# Reading the interface between a minibinder and CsgC

The binder covered an exposed strand of the curli assembly protein CsgC from Alcaligenaceae, along with neighbouring loops. All structures and binding outcomes described here were computed, and none was measured in an experiment.

Target sequence: MNANVNLQVWLETVPDTHPSVVVPYVRSETDGVIQYQLKVSKRGFSGVSNLGQSGDVRVQAGQPAALSRFSLNIGKNDECTIELVLFNSQHPADTYHFDCPR

Starting binder, 87 residues: EEFFQSLLEELQDYVESVAPPGSTVEIYLSGPNTIRFGIYDDDGDDGELRSWLQQVFNPESPEAEEEKKEFIEQAKELLEEAKKRLQ

A model of the two together, with the target as the first chain:
Amino acid sequence: MNANVNLQVWLETVPDTHPSVVVPYVRSETDGVIQYQLKVSKRGFSGVSNLGQSGDVRVQAGQPAALSRFSLNIGKNDECTIELVLFNSQHPADTYHFDCPR
Amino acid sequence: EEFFQSLLEELQDYVESVAPPGSTVEIYLSGPNTIRFGIYDDDGDDGELRSWLQQVFNPESPEAEEEKKEFIEQAKELLEEAKKRLQ
């Protein structure tokens, strides 16, 4: 059984922020440390940009943990997606995809 | 013109003022119109990338100066977050 199947992952935005501040969260059923890799890809009329972050987060069972915090400035016609990979040394990577919040 | 040079100089000045100990910061042109910024963990020399930005710019675009400012602000945010995590 993979520990990855015990994860809940979601994004929140901080109210009244411009540009929008985004915080990805994870909640695990077990205590531990989770490694993550985040990639935001934005493609617009004027160009392409990518943002990446990686690190470790300590989790306590049942408690939401913030992975990172970043700002997104997304134009009206921009395509923007977020990819989040969660893993640790004992378990295979699990990948999550999100549309960028506007 | 000197669009990329001014961007590189502003970020390098900021990095020199706030670079976290135990981290390496790289800023460079990774292609003709592409800037790459990365923060690396010093105890990993080949795969410990903590944060990075990469953006393709069109310097002749009317939005280019604003996009440059936004890129710089994002890079500064990443540096500040890295500094907090290393303290």
């Amino acid at each position: 059984m993979n520990a990855n199947v015990n994860l809940q992952v979601w994004l929140e935005t901080v109210p009244d922020t411009h540009p929008s501040v985004v915080v990805p969260y994870v909640r695990s059923e077990t205590d531990g440390v989770i490694q993550y890799q985040l990639k935001v890809s934005k493609r617009g009329f004027s160009g392409v940009s990518n943002l990446g972050q990686s690190g470790d987060v300590r989790v306590q069972a049942g408690q939401p943990a913030a992975l990172s915090r970043f700002s997104l400035n997304i134009g009206k016609n921009d395509e923007c997606t977020i990819e989040l990979v969660l893993f640790n040394s004992q378990h295979p990577a699990d990948t999550y995809h999100f549309d960028c919040p506007r | 013109e000197e669009f990329f040079q001014s961007l590189l100089e502003e970020l390098q000045d900021y990095v020199e003022s706030v670079a976290p100990p135990g981290s390496t910061v790289e800023i460079y042109l990774s292609g003709p119109n592409t800037i790459r910024f990365g923060i690396y963990d010093d105890d990993g020399d080949d795969g410990e990338l903590r944060s990075w930005l990469q953006q393709v710019f069109n310097p002749e675009s009317p939005e280019a100066e604003e996009e440059k400012k936004e890129f710089i602000e994002q890079a500064k945010e990443l540096l500040e977050e890295a500094k907090k995590r290393l303290q």

The binder's third strand paired with the target strand through backbone hydrogen bonds, joining binder R50, W52, Q54 and V56 to target S54, G52, N50 and V48, respectively. Alongside it, the binder's second helix reached target S46, S71 and N73. Each mutant was made from the running best and compared with it. Residues below belong to the binder unless marked as the target's.

## The paired strand and its surroundings

V56T with E70L was predicted to stabilize the complex. T56 kept the backbone bond to target V48, while on the second helix, L70 rested against target N73 where glutamate had hydrogen-bonded. L49 lost its bond to target S54. Threonine suits strands and leucine suits helices, but their contributions could not be separated. Both were carried forward.

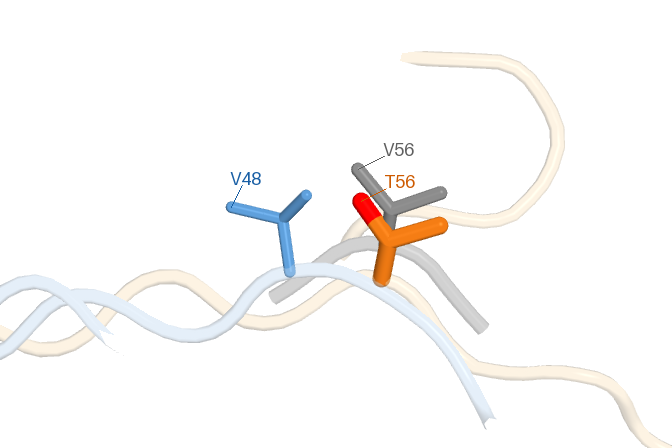
V56T beside target V48, with the old side chain gray, the new one orange and the target blue. The close-ups each come from a single predicted structure, whose polar contacts are dashed; the text counts only contacts that most of the models share.

E16D left the ranking essentially unchanged and was not kept. Neither acid made a steady target contact from this site on the first helix, although the L49 bond to target S54 returned.

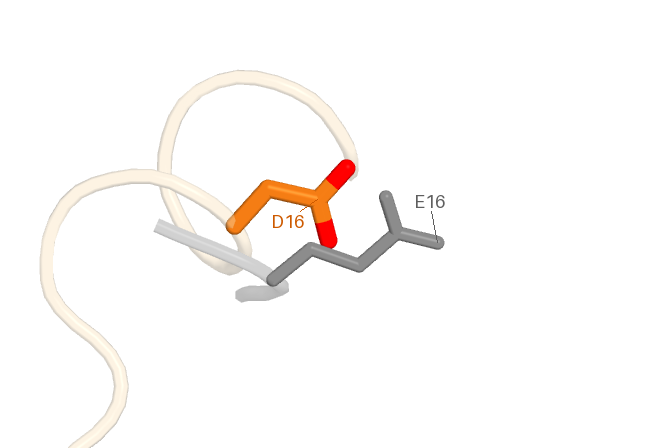
E16D, with no target residue near enough to draw.

## The second helix and the target loops

E63R with E77R ranked lower. In a binder loop, E63 had grazed target S46. R63 formed a salt bridge with target D78 but also approached the positive target K42. On the helix, R77 retained the hydrogen bond to target S71. Charge repulsion may have outweighed the gains, which included a salt bridge from E67 to target K42.

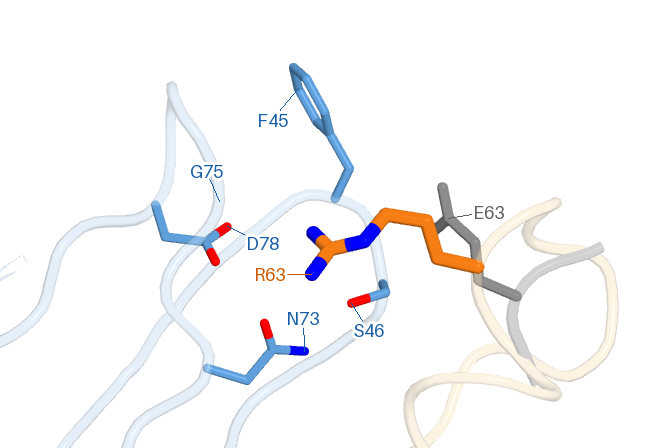
E63R among target F45, S46, N73, G75 and D78.

Together, E67K, Q74E and R85K were expected to reduce affinity. K67 still hydrogen-bonded to target S46, and K85 remained peripheral. E74 gained a salt bridge to target K42 but gave up glutamine's packing against target L51 and its bond to the target S71 backbone. L70 also lost its packing against target N73. The new charge pair apparently did not make up for these losses.

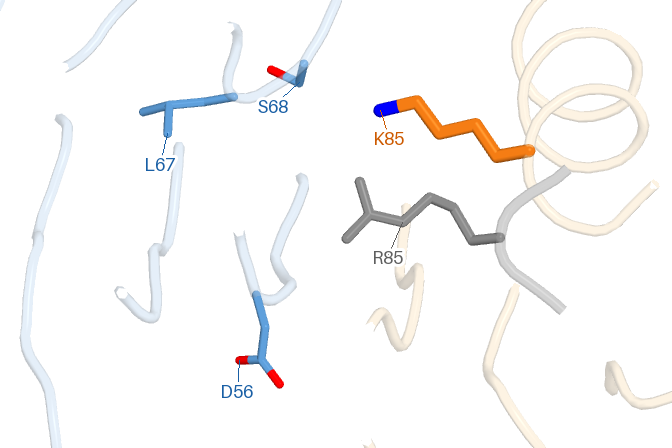
R85K near target D56, L67 and S68.

E67K, L70M and Q74M brought a large predicted loss. The original side chains had met target S46, N73, L51 and S71, but the mutant could not be placed reliably. Reversing a charge and removing a polar amide may both have mattered, though there were no new contacts to judge by.

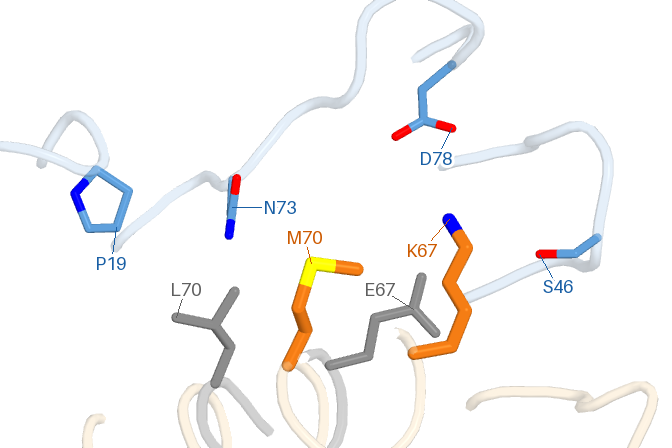
E67K and L70M with target P19, S46, N73 and D78.

## Where strand and helix meet the target

L49I, Q55H and Q74D ranked about level with the running best and were not retained. I49 stayed marginal, and H55 hydrogen-bonded to target S49 where glutamine had packed. The shorter D74 left target L51 and S71 for target N73. With further contacts traded elsewhere, gains and losses may have cancelled.

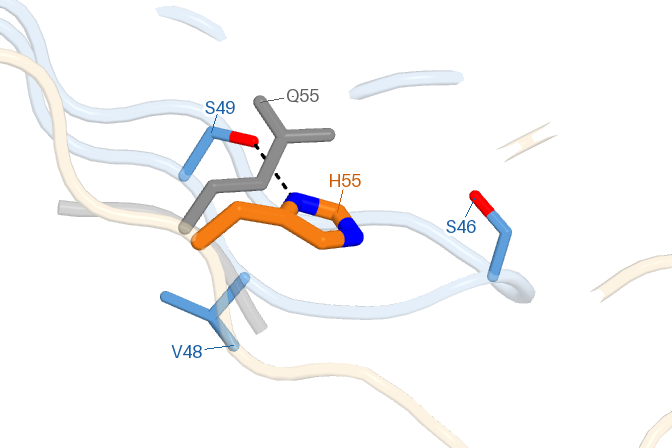
Q55H beside target S46, V48 and S49.

With E1D, W52S and E81M, the modelled interface improved, and all three were carried forward. Serine shed tryptophan's packing against target K39, N50, L51 and G52 but kept the backbone bond to target G52, suggesting that the large ring was dispensable. M81 newly brushed target Q53 and S68, while position 1 still had no steady contact. E67 gained a salt bridge to target K42, and L78 settled against target L51. No single edit could be credited.

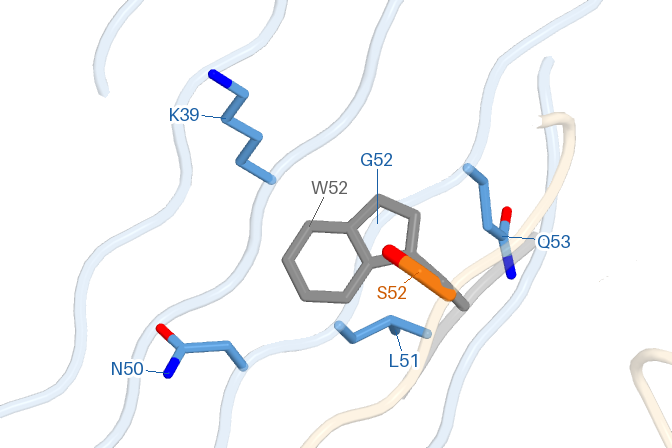
W52S facing target K39, N50, L51, G52 and Q53.

E66Q with E67K was predicted to destabilize the complex severely. E66 had only skimmed target N73, whereas E67 had bonded to target K42 and S46. No dependable binding arrangement emerged. Every mutant containing E67K had fared badly, consistent with repulsion from target K42, although that edit was never tested alone.

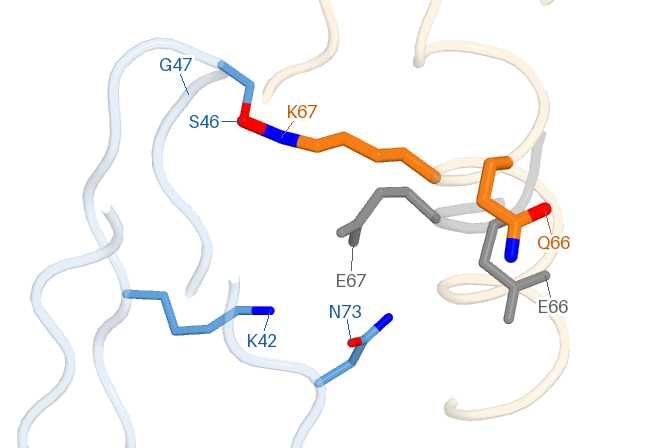
E67K and E66Q near target K42, S46, G47 and N73.

## Side chains along the third strand

Q55V alone gave a predicted gain and joined the running best. Valine lay against target S49, as glutamine had, while E67 lost its bond to target S46 and L78 its packing against target Q53. The contacts therefore did not explain the gain. Valine's beta-branched side chain favors an extended backbone and may have steadied the strand.

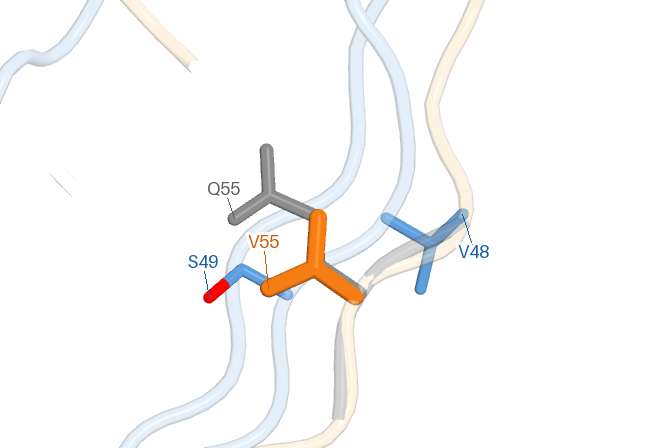
Q55V next to target V48 and S49.

The modelled interface deteriorated with L53E and Q74M. L53 had packed against target L51, which glutamate scarcely reached. M74 met target L51 and F70 but lacked glutamine's hydrogen bond to the target S71 backbone. Either that missing bond or a charge beside a hydrophobic patch could have been responsible.

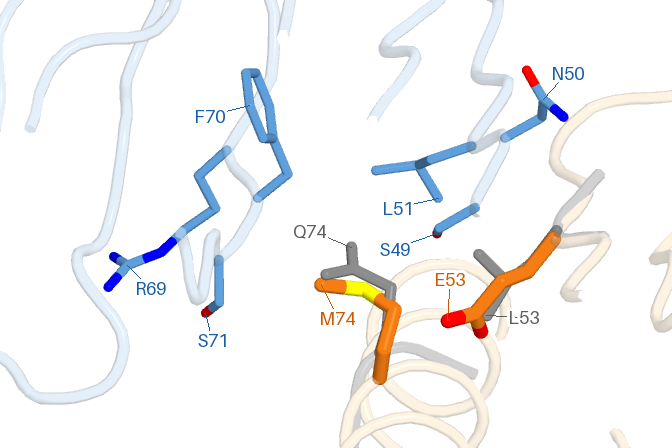
Q74M and L53E with target S49, N50, L51, R69, F70 and S71.

S52Q with V55I ranked lower. Q52 kept the backbone bond to target G52 and added packing there, while I55 sat against target S49 much as valine had. The extra bulk brought no net benefit, and the contacts gave no clear reason for the loss.

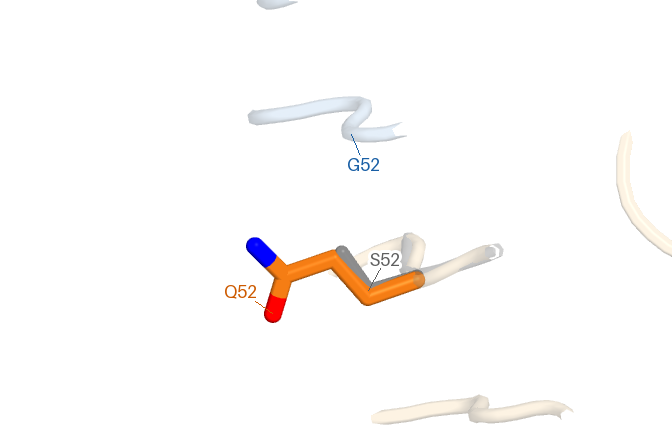
S52Q opposite target G52.

Q54L, T56Y and E77Y made little predicted difference and were set aside. The backbone bonds to target N50 and V48 survived, and Y56 added packing against target G47 and V48. On the helix, Y77 lay against target S68 and R69 but lost glutamate's salt bridge to the latter. Because strand pairing uses main-chain atoms, it can persist through quite different side chains.

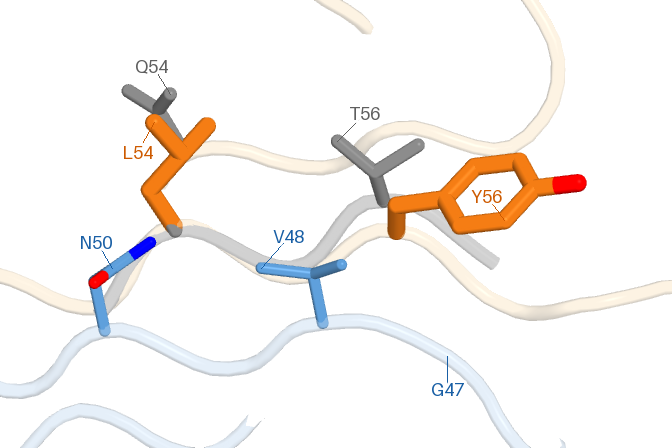
T56Y and Q54L along target G47, V48 and N50.

Q54R with V55R was expected to reduce affinity sharply. Q54 had paired with target N50 and V55 had rested against target S49, but the mutant's placement was uncertain. Adjacent long, positive side chains may have unsettled the strand or been repelled by target K42.

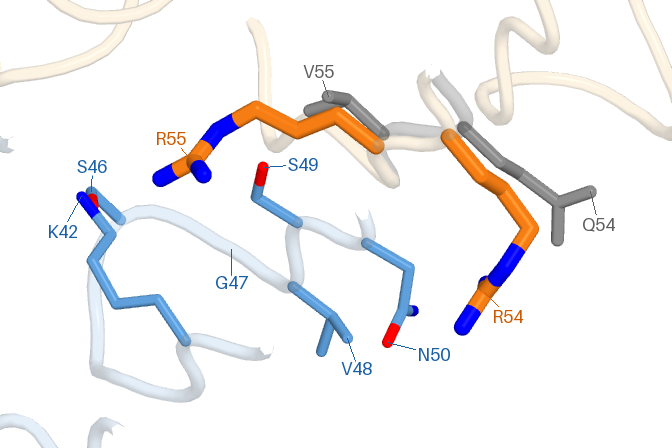
Q54R and V55R laid onto the earlier design's pose, with target K42, S46, G47, V48, S49 and N50.

R50K with L53D ranked far lower. No trustworthy pose remained to show the backbone bond from position 50 to target S54 or the packing of position 53 against target L51. Lysine preserved arginine's charge, so aspartate, which is short, charged and poorly suited to strands, was the likelier cause.

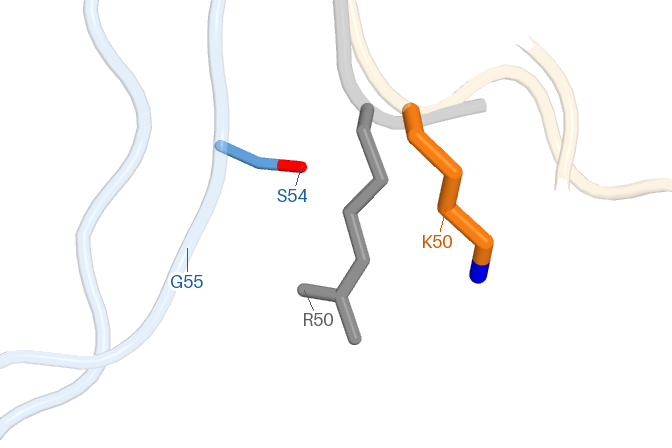
R50K laid onto the earlier design's pose beside target S54 and G55.

R50Q with L53K produced a large predicted loss. The binder adopted a different pose, in which neither new residue held a steady contact in place of those to target S54 and L51. Each charged replacement of L53 had accompanied a loss, suggesting a need for hydrophobic packing, though each came with another edit.

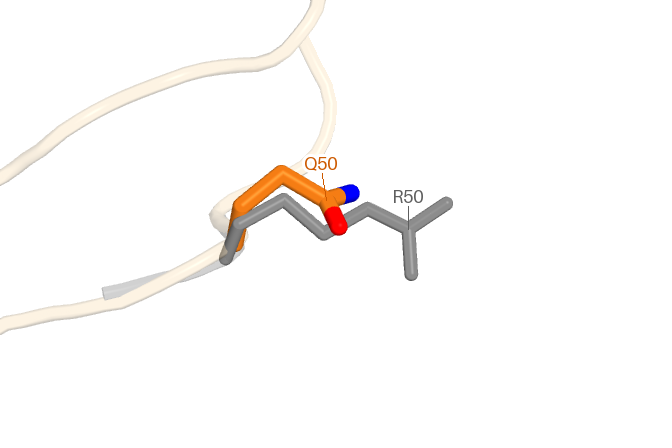
R50Q with the old binder laid onto the new pose and no target residue near enough to draw.

S52T, E63Y and L78V were predicted to destabilize the complex greatly. T52 still paired with target G52, and Y63 remained marginal at target S46. The shorter V78 only grazed target L51, where leucine had packed. L49 lost its bond to target S54, while R85 gained one to target D56. Looser packing and valine's weak helix preference offered a possible explanation.

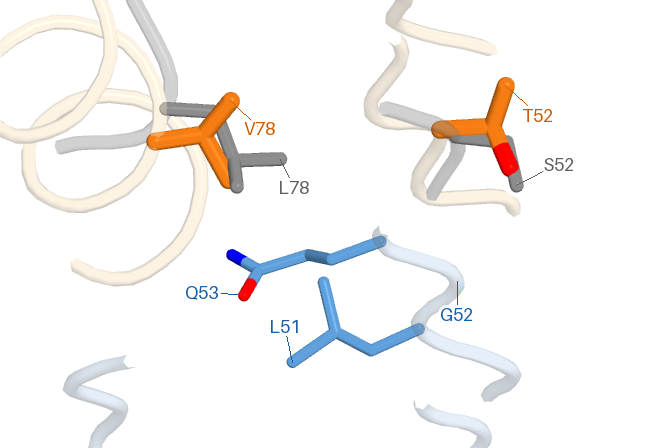
S52T and L78V around target L51, G52 and Q53.

## The flanking loops and the periphery

R50F, E73Q and E77W were expected to enhance affinity, and all were carried forward. F50 preserved the backbone pairing with target S54, and Q73 came just within reach of target S71. W77 gave up the salt bridge to target R69 but spread across target V21, R69, F70 and S71. E63, E67 and Q74 also gained hydrogen bonds. The broad indole ring plausibly suited this loop surface, though its effect was not isolated.

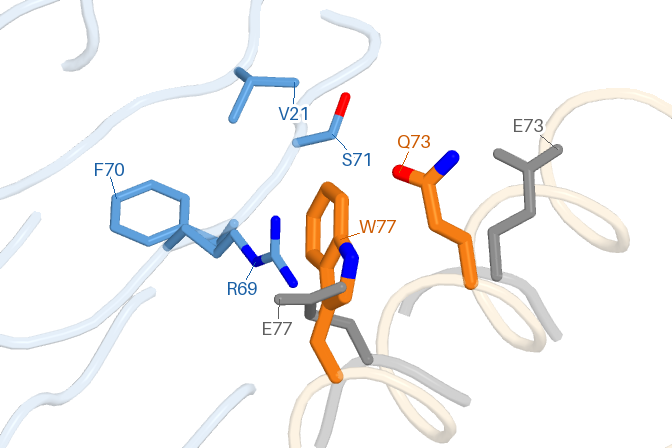
E77W and E73Q with target V21, R69, F70 and S71.

With S61R and Q73E, the modelled interface deteriorated markedly. The small loop residue S61 had fitted against target F45 and S46. Arginine reached target G47, S49 and D78, but came close to the like charge of target K42. E73 had no steady contact. The binder shifted, so that S52 paired with target S54 instead of target G52, and F50 and Q54 lost their pairing. Bulk and charge in the loop may have pushed the strand out of register.

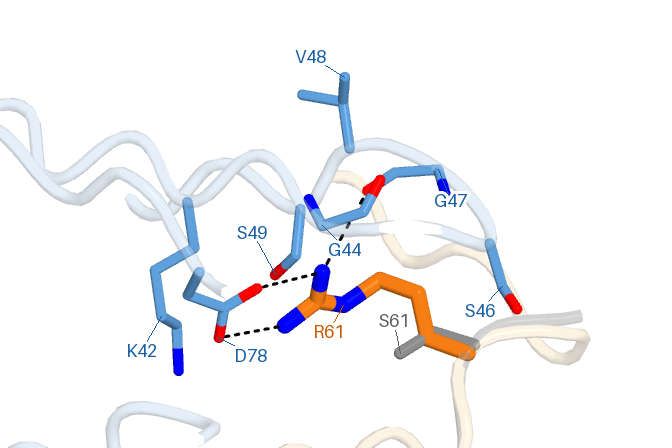
S61R with the old binder laid onto the new pose, among target K42, G44, S46, G47, V48, S49 and D78.

D13E with Y40F ranked higher, and both edits were kept. These sites, on the first helix and second strand, had no steady target contact before or after. Contacts did not explain the gain, which may have arisen within the binder's own fold.

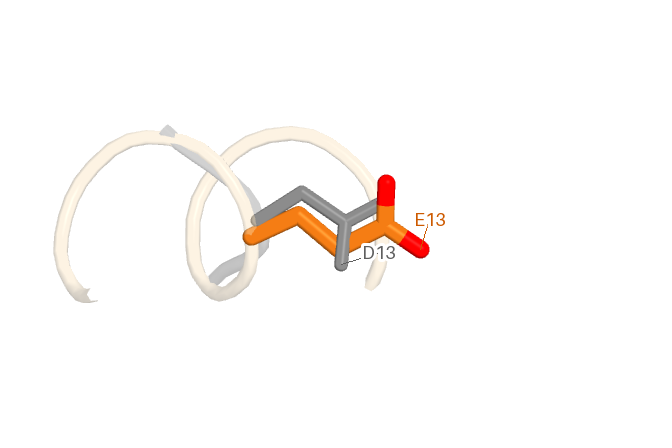
D13E, with no target residue close enough to show.

## The whole interface

That mutant was the overall best and ranked far above the start. It carried E1D, D13E, Y40F, R50F, W52S, Q55V, V56T, E70L, E73Q, E77W and E81M.

Final sequence: DEFFQSLLEELQEYVESVAPPGSTVEIYLSGPNTIRFGIFDDDGDDGELFSSLQVTFNPESPEAEEEKKLFIQQAKWLLEMAKKRLQ

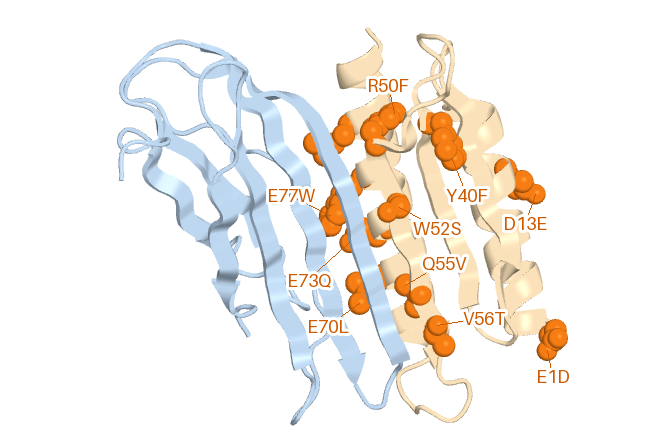
The final complex, with the target pale blue, the binder pale orange and side chains that differ from the start as orange spheres.

The predictions favored a strand held in register by backbone bonds at positions 50, 52, 54 and 56, with compact side chains at 52 and 55. They favored leucines at 53 and 78 against target L51, and a small residue at 61 beside target F45 and S46. On the helix, the preferred combination was an acid at 67 for target K42, leucine at 70, glutamine at 74 to bond with the target's loop backbone, and tryptophan at 77 across target V21 and R69 to S71.

Most edits came in groups, so these preferences remained inferences. The predictions argued against charge at 53, shortening L78, arginines at both 54 and 55, and positive side chains at 61, 63 or 67 near target K42.